# A nanobody against a Burkholderia MmcQ/YjbR family protein

The target was an MmcQ/YjbR family DNA-binding protein from Burkholderia, possibly a single domain of it: MTSNPLSSPANDQPLGAAASRHADRYAPRIEAGGIVFHLRLAGGLRVEHIGIPFECRGRVFAIHRAPLLGVMQASRYDVADAATGWSIAGLRGDSVDEARAIALEALGRLSPAEWQRKFREMAKRS

The starting binder was a nanobody of 122 residues: QVQLAESGGGLVQAGGSLRLSCAASGRFSDPYYMGWFRQAPGKERDFVAGITGQDGKTYYADSVKGRFTITRDNYKNTLYLQMDSLKPEDTAVYYCKGFRISLRSGKEYVVWGQGTLVTVSS

Predicted starting complex, target first:
Amino acid sequence: MTSNPLSSPANDQPLGAAASRHADRYAPRIEAGGIVFHLRLAGGLRVEHIGIPFECRGRVFAIHRAPLLGVMQASRYDVADAATGWSIAGLRGDSVDEARAIALEALGRLSPAEWQRKFREMAKRS
Amino acid sequence: QVQLAESGGGLVQAGGSLRLSCAASGRFSDPYYMGWFRQAPGKERDFVAGITGQDGKTYYADSVKGRFTITRDNYKNTLYLQMDSLKPEDTAVYYCKGFRISLRSGKEYVVWGQGTLVTVSS
């Protein structure tokens, strides 16, 4: 049950869904124990970003530093779905370990149907 | 209203032990996650240990692994931190945190306790 280290969810085929189009330039990848992914920001912008990967039910997530400069915030870590680049609302912690633990607990409470619906809806967000 | 109340802090010599308790009251009866944090004077609040609600998996900061043990009594809705082999560096105000979220709505509920002081003398 202890799975291998986190694997890249973007095992993008040369010819798969991206074959006849440009390779999916937003596909995440694992590098040197971190994950390079494309964080979605307001206004439809995607930026290349680096996070700490973890896996739940075969899907890869990224723990990353929130790029927020609010007066009432010191430091925090958000959790993003690596494939879509969306941060998952409410999944955050004051440390990497806390963010991971919170995410695994919350995600692990989803039924298979709730899981599929959540990420299908997330893939459709503009 | 939901409250977390810490207790068990005090003065102890290096090498000694203390057990902290965090009692939850109100409607915070099924937290997804509970944890201990600490804040030394002039420093940011640091993670110490955490435990998940259903499967009871535990997480520890490297600085306390092997010395501290987090547990939860689900019947008493109480979180514990057993602190052994205490060092002067462990001196801080220790805070209990509870967390729950609905992933459907994205609404989170975060509750902090008021803190309990632990002083470790050399």

The site on the target combined a loop, running from Ile88 to Ser95, with an adjoining helical surface. There, nonpolar Ala101, Ile102 and Ala106 lay among charged Glu98, Glu105 and Arg109.

All structures and changes in binding described here were computed, not measured. Numbering is sequential along each chain and follows no antibody scheme. Each mutant was built from and compared with the best design so far, called the reference, and every edit was in the binder.

## Mutant 1

Relative to the reference, Phe99 to Tyr left the predicted association essentially unaltered. Both versions of this CDR3 ring lay against target Ile102, and the added hydroxyl hydrogen-bonded to the backbone of target Gly90. Binder Arg100, however, came near target Arg109, and their like charges may have offset that gain. The edit was not kept.

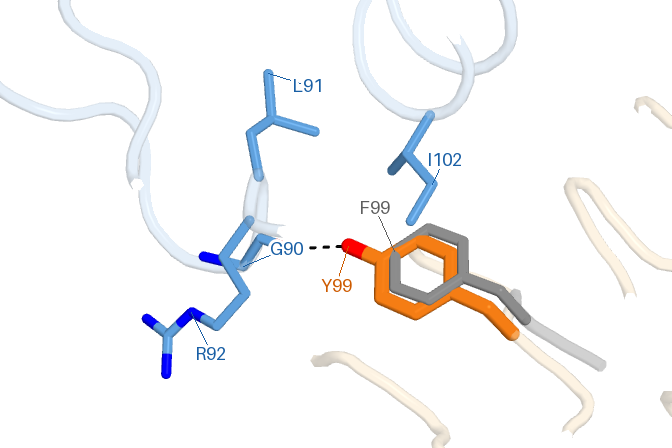
Phe99 to Tyr near target Gly90, Arg92 and Ile102, with the old side chain gray, the new one orange and the target's residues blue. These views use one predicted model apiece and draw its polar contacts as dashes; the description keeps to bonds found in a majority of the models.

## Mutant 2

With Gly53 to Asn and Leu103 to Met, predicted binding improved. In CDR2, Gly53 had only grazed the target, whereas Asn53 made a backbone hydrogen bond to target Glu105. In CDR3, Met103 kept the leucine's contacts with target Leu91, Ala106 and Leu110, gave up Leu107, and added a backbone hydrogen bond to target Lys118. Flexible methionine plausibly suited this hydrophobic patch, although neither edit could be credited separately. The mutant became the reference.

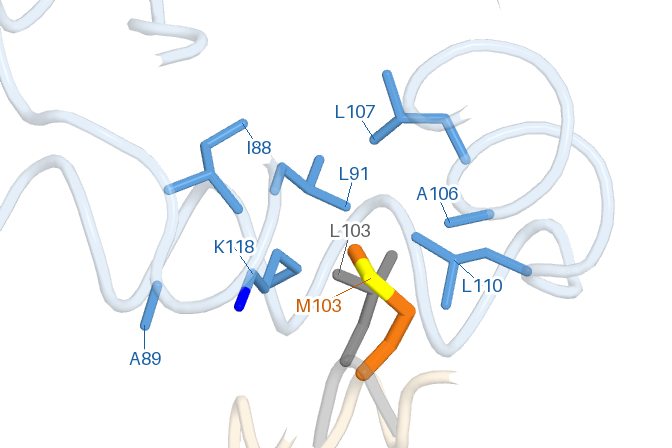
Leu103 to Met among target Leu91, Ala106, Leu107, Leu110 and Lys118.

## Mutant 3

Tyr32 to Leu, Tyr59 to Met and Lys97 to Glu would probably compromise binding severely. No reliable complex emerged, and the reference stood. Tyr32 in CDR1 had covered target Glu105, Ala106 and Arg109, while Tyr59 in CDR2 had rested on target Ala101. Lys97 in CDR3 had formed salt bridges with target Asp94 and Glu98, so reversing its charge was a likely source of repulsion.

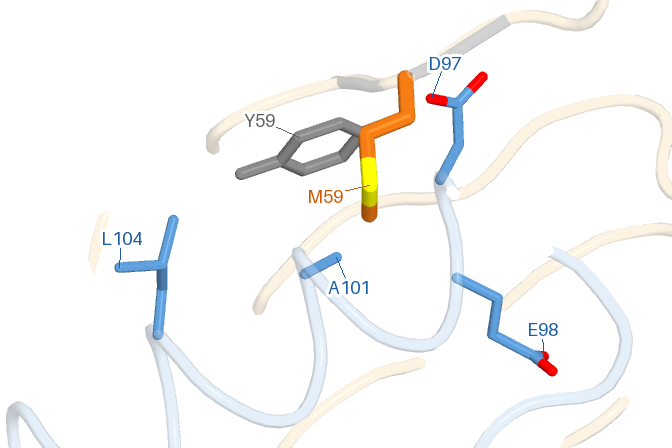
Tyr59 to Met, laid onto the reference pose, near target Asp97, Glu98 and Ala101.

## Mutant 4

Should the binder carry Tyr59 to Arg and Met103 to Asn, its affinity was expected to fall sharply. The mutant could not be placed with confidence and was dropped. Both edits put polar groups where the binder had met nonpolar surface: target Ala101 for Tyr59, and target Leu91, Ala106 and Leu110 for Met103. Burying such groups without partners is generally costly.

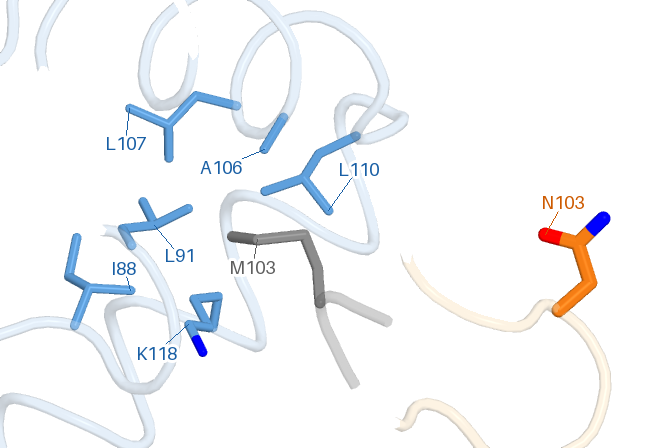
Met103 to Asn, laid onto the reference pose, near target Leu91, Ala106 and Leu110.

## Mutant 5

Tyr33 to Asp and Asn53 to Lys made predicted binding much weaker. The binding mode became uncertain, and neither edit was kept. Tyr33 in CDR1 had spanned target Glu98, Ala101 and Ile102; aspartate would remove that broad contact and bring negative charge toward Glu98. Lysine might have suited target Glu105, to which Asn53 had bonded, but any benefit was hidden.

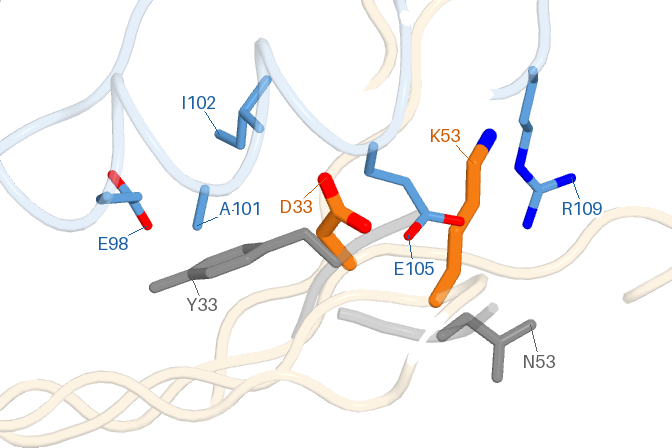
Tyr33 to Asp and Asn53 to Lys, laid onto the reference pose, near target Glu98, Ile102 and Glu105.

## Mutant 6

Under Gln54 to Ser and Ile101 to Val, the modelled interface was about as strong as before. Ser54 in CDR2 kept the backbone hydrogen bond to target Glu105 and replaced the glutamine's packing with hydrogen bonds to target Glu105 and Arg109. The shorter Val101 in CDR3 still touched target Gly90 but lost Leu91, and binder Glu108 slipped off Gly90. Gains and losses may have cancelled, and the reference was retained.

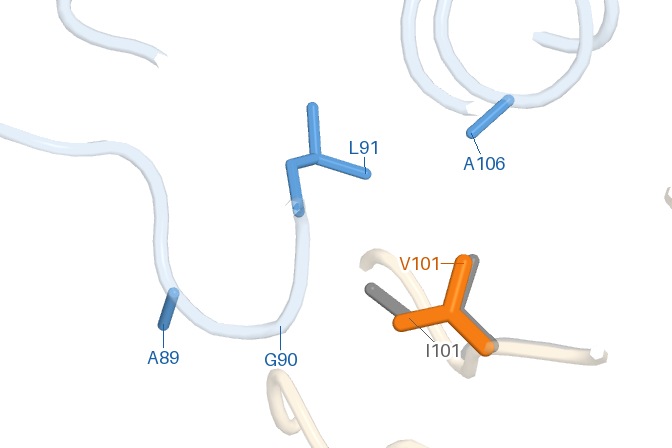
Ile101 to Val beside target Ala89, Gly90 and Leu91.

## Mutant 7

Relative to the reference, Thr52 to His and Gly106 to Phe greatly weakened the predicted association. No dependable pose was found, and both were discarded. Thr52 in CDR2 had fitted against target Ala101 and Glu105, and Gly106 in CDR3 had skimmed target Ala89 and Gly90. Rings at these positions may have crowded the interface or distorted the binder's loops.

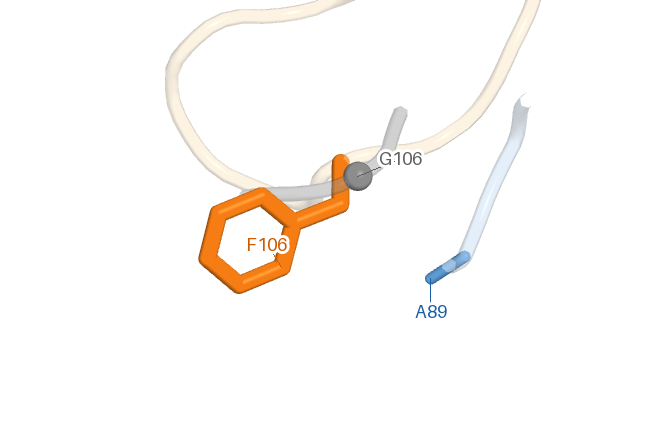
Gly106 to Phe, laid onto the reference pose, beside target Ala89.

## Mutant 8

With Asp30 to Tyr, Tyr32 to Gly and Gly106 to Glu, predicted binding deteriorated greatly. The complex was poorly defined, and the reference stood. The two CDR1 edits removed the charge that had paired Asp30 with target Arg109 and the ring that had covered the neighbouring helix surface. Glu106 also added bulk near the target loop, so the cause could not be singled out.

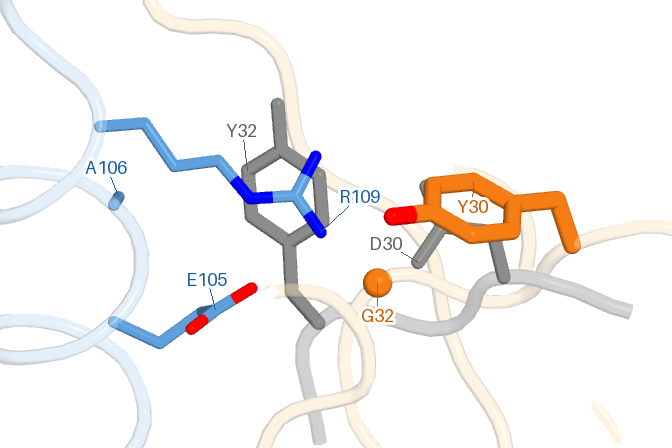
Tyr32 to Gly and Asp30 to Tyr near target Glu105, Ala106 and Arg109.

## Mutant 9

Thr52 to Ile, Asp55 to Asn and Phe99 to Trp would probably impair binding badly. The mutant had no trustworthy placement and was set aside. Neutralizing Asp55 in CDR2 should have eased repulsion from target Glu105. The other edits, however, enlarged side chains already touching the target helix, Thr52 at Ala101 and Glu105 and Phe99 at Ile102, and perhaps overfilled the space.

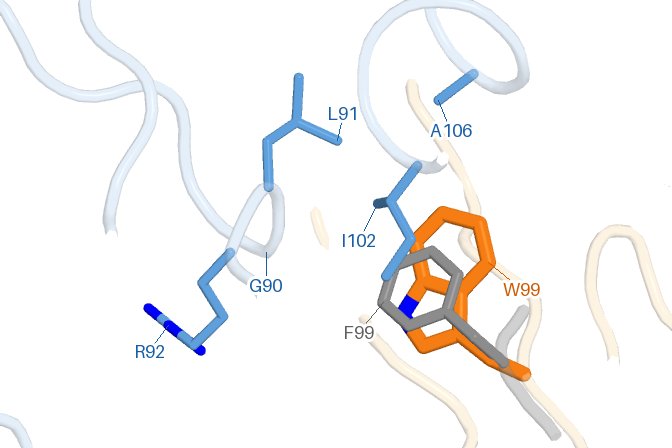
Phe99 to Trp near target Gly90, Leu91 and Ile102.

## Mutant 10

For a binder carrying Tyr32 to Ser, Tyr33 to Phe and Asp55 to Glu, computed affinity fell steeply. No convincing complex remained, and the edits were dropped. Serine offered little surface in place of Tyr32, phenylalanine lacked the hydroxyl of a ring that had lain against target Glu98, and Glu55 preserved the like charge near target Glu105. Their separate effects were unresolved.

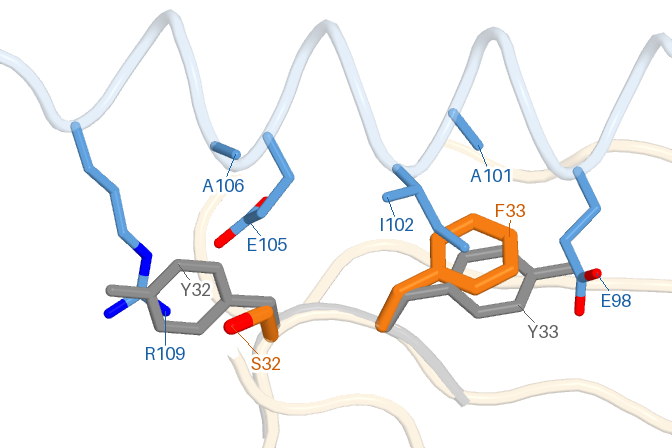
Tyr33 to Phe and Tyr32 to Ser, laid onto the reference pose, near target Glu98, Ile102, Glu105 and Arg109.

## Mutant 11

Asp30 to Asn and Tyr33 to Trp made predicted binding far weaker. The pose was again uncertain, and the reference stayed. Neutral asparagine could not maintain the salt bridge to target Arg109, and tryptophan may have been too large for the tyrosine's seat on target Glu98, Ala101 and Ile102.

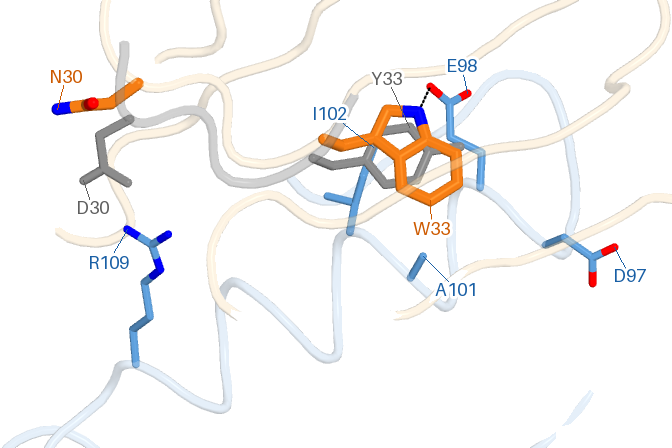
Tyr33 to Trp and Asp30 to Asn near target Glu98, Ala101, Ile102 and Arg109.

## Mutant 12

Under Tyr32 to Thr, Gln54 to Thr and Phe99 to Tyr, the modelled interface became weaker. Thr32 kept target Glu105 and Ala106 and reached Ile102, but lost Arg109. Thr54 hydrogen-bonded to target Glu105 yet also lost packing on Arg109, while Tyr99 again bonded to target Gly90. Binder Met103 traded its hydrogen bond with target Lys118 for packing. New links from binder Pro31 to target Arg109 and binder Arg104 to target Glu114 apparently did not compensate, and the mutant was rejected.

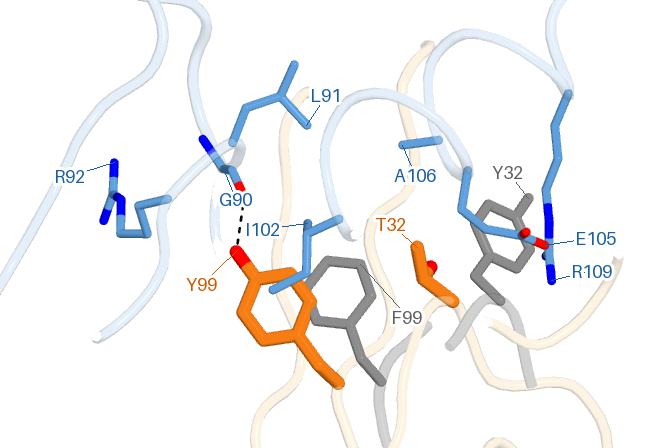
Tyr32 to Thr and Phe99 to Tyr near target Gly90, Ile102, Glu105 and Arg109.

## Mutant 13

Relative to the reference, Ser102 to Asn strengthened the predicted association. Neither side chain made steady contact with the target, so contacts did not explain the gain. The position lay in CDR3 between two contacting residues, Ile101 and Met103, and might have influenced the loop's shape. This mutant became the reference.

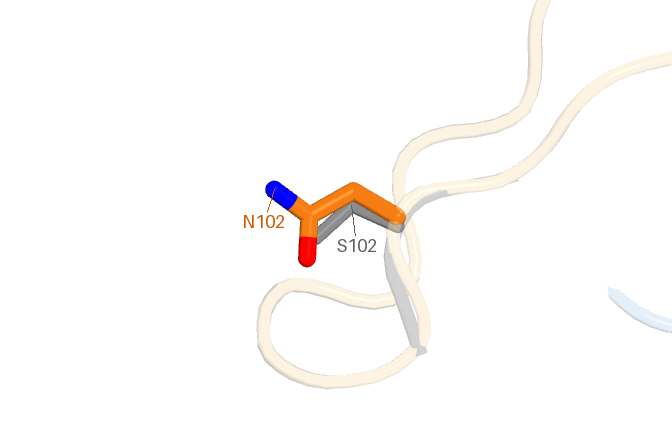
Ser102 to Asn, with no target residue close enough to be drawn.

## Mutant 14

With Tyr32 to Thr and Phe99 to Tyr, predicted binding deteriorated sharply. Thr32 held target Glu105 and Ala106 but not Arg109, and the Tyr99 bond and the Pro31 and Arg104 links of mutant 12 reappeared. Binder Asn53 lost its bond to target Glu105, and binder Ile101 lost target Leu91. These modest shifts did not readily account for so large a decline. Neither edit was kept.

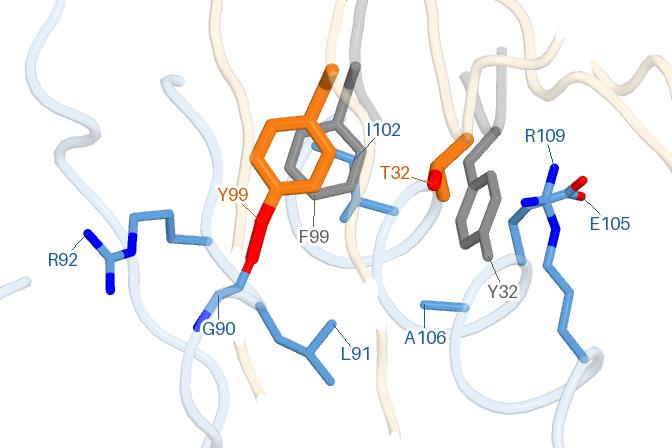
Tyr32 to Thr and Phe99 to Tyr near target Gly90, Leu91, Glu105 and Ala106.

## Mutant 15

Tyr32 to Trp, Phe99 to Tyr and Glu108 to Gly would probably compromise binding. Trp32 preserved the tyrosine's contacts and Tyr99 bonded to target Gly90, but Gly108 in CDR3 surrendered the glutamate's packing and its salt bridge with target Arg92. Binder Asp30 also lost target Arg109, Gln54 its packing on target Glu105, and Ile101 target Leu91. These losses seemingly outweighed new contacts with target Glu114 and Lys118, and the reference stood.

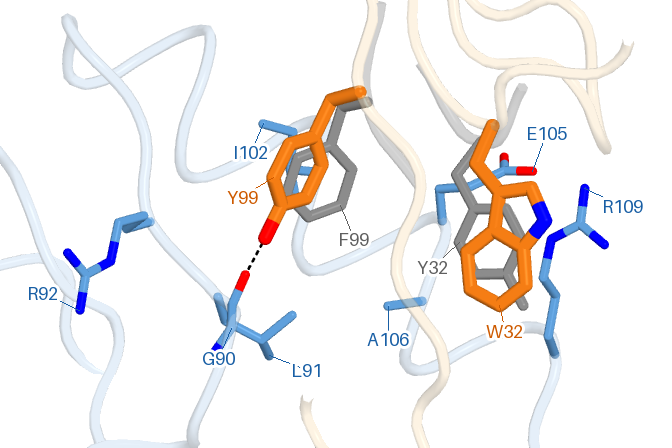
Tyr32 to Trp and Phe99 to Tyr near target Gly90, Arg92, Ile102 and Arg109.

## Mutant 16

For a binder carrying Tyr32 to Thr, Ile101 to Val and Val110 to Ser, computed affinity rose. Thr32 packed on target Glu105 and Ala106 without Arg109, and Val101 kept both target Gly90 and Leu91. Position 110 in CDR3 made no steady contact in either form.

Elsewhere, binder Gly106 gained a backbone-to-backbone hydrogen bond with target Gly90, and binder Met103 packed on target Lys118. Binder Arg104 no longer lay near the like-charged target Arg117, although binder Asn53 lost its bond. A better-seated CDR3 was a plausible explanation, but no single edit could claim it. All three were carried forward.

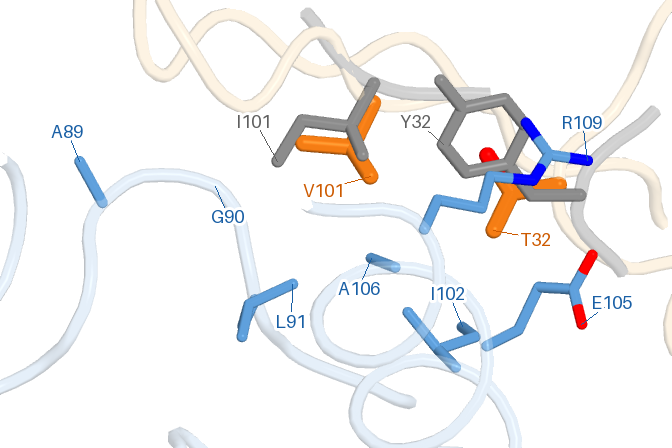
Tyr32 to Thr and Ile101 to Val near target Gly90, Leu91, Glu105 and Ala106.

## The final design

Mutant 16 was the best overall, with a confidently modelled interface and far better predicted binding than the start. It carried Tyr32 to Thr, Gly53 to Asn, Ile101 to Val, Ser102 to Asn, Leu103 to Met and Val110 to Ser.

Its sequence was: QVQLAESGGGLVQAGGSLRLSCAASGRFSDPTYMGWFRQAPGKERDFVAGITNQDGKTYYADSVKGRFTITRDNYKNTLYLQMDSLKPEDTAVYYCKGFRVNMRSGKEYSVWGQGTLVTVSS

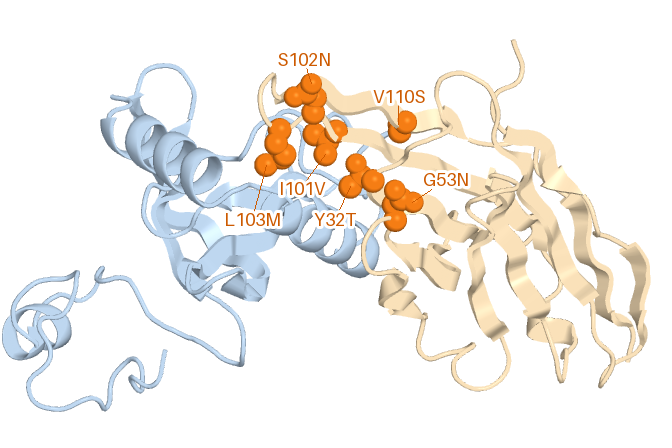
The whole final complex, with the target pale blue, the binder pale orange and the side chains that differ from the start as orange spheres.

## What the target wants

The predictions favored nonpolar cover for the target helix: binder Tyr33 and Phe99 on Ile102, and Tyr59 and compact Thr52 on Ala101. Framework Phe37 and Phe47 covered the stretch from target Asp94 to Glu98, where positive binder Lys97 supplied salt bridges. Binder Gln54 held target Glu105 through a backbone hydrogen bond.

In CDR3, the predictions favored methionine at 103 for the patch around target Leu91 and Leu110, valine or isoleucine at 101, and glycine at 106 beside target Gly90. Asn102 helped without steady contact. Binder position 32 depended on context, since threonine appeared both in the best design and in two poorer mutants that also carried Tyr99.

The predictions disfavored mutants that reversed the charge at binder position 97, made 103 polar, enlarged 52 or 106, replaced Tyr33 or Tyr59, or removed the acids at 30 or 108. Each such edit came with others, so these cautions remain inferences. Extra hydrogen bonds were not enough in themselves: Tyr99 gained one in every mutant that carried it, yet none of those was predicted to bind better.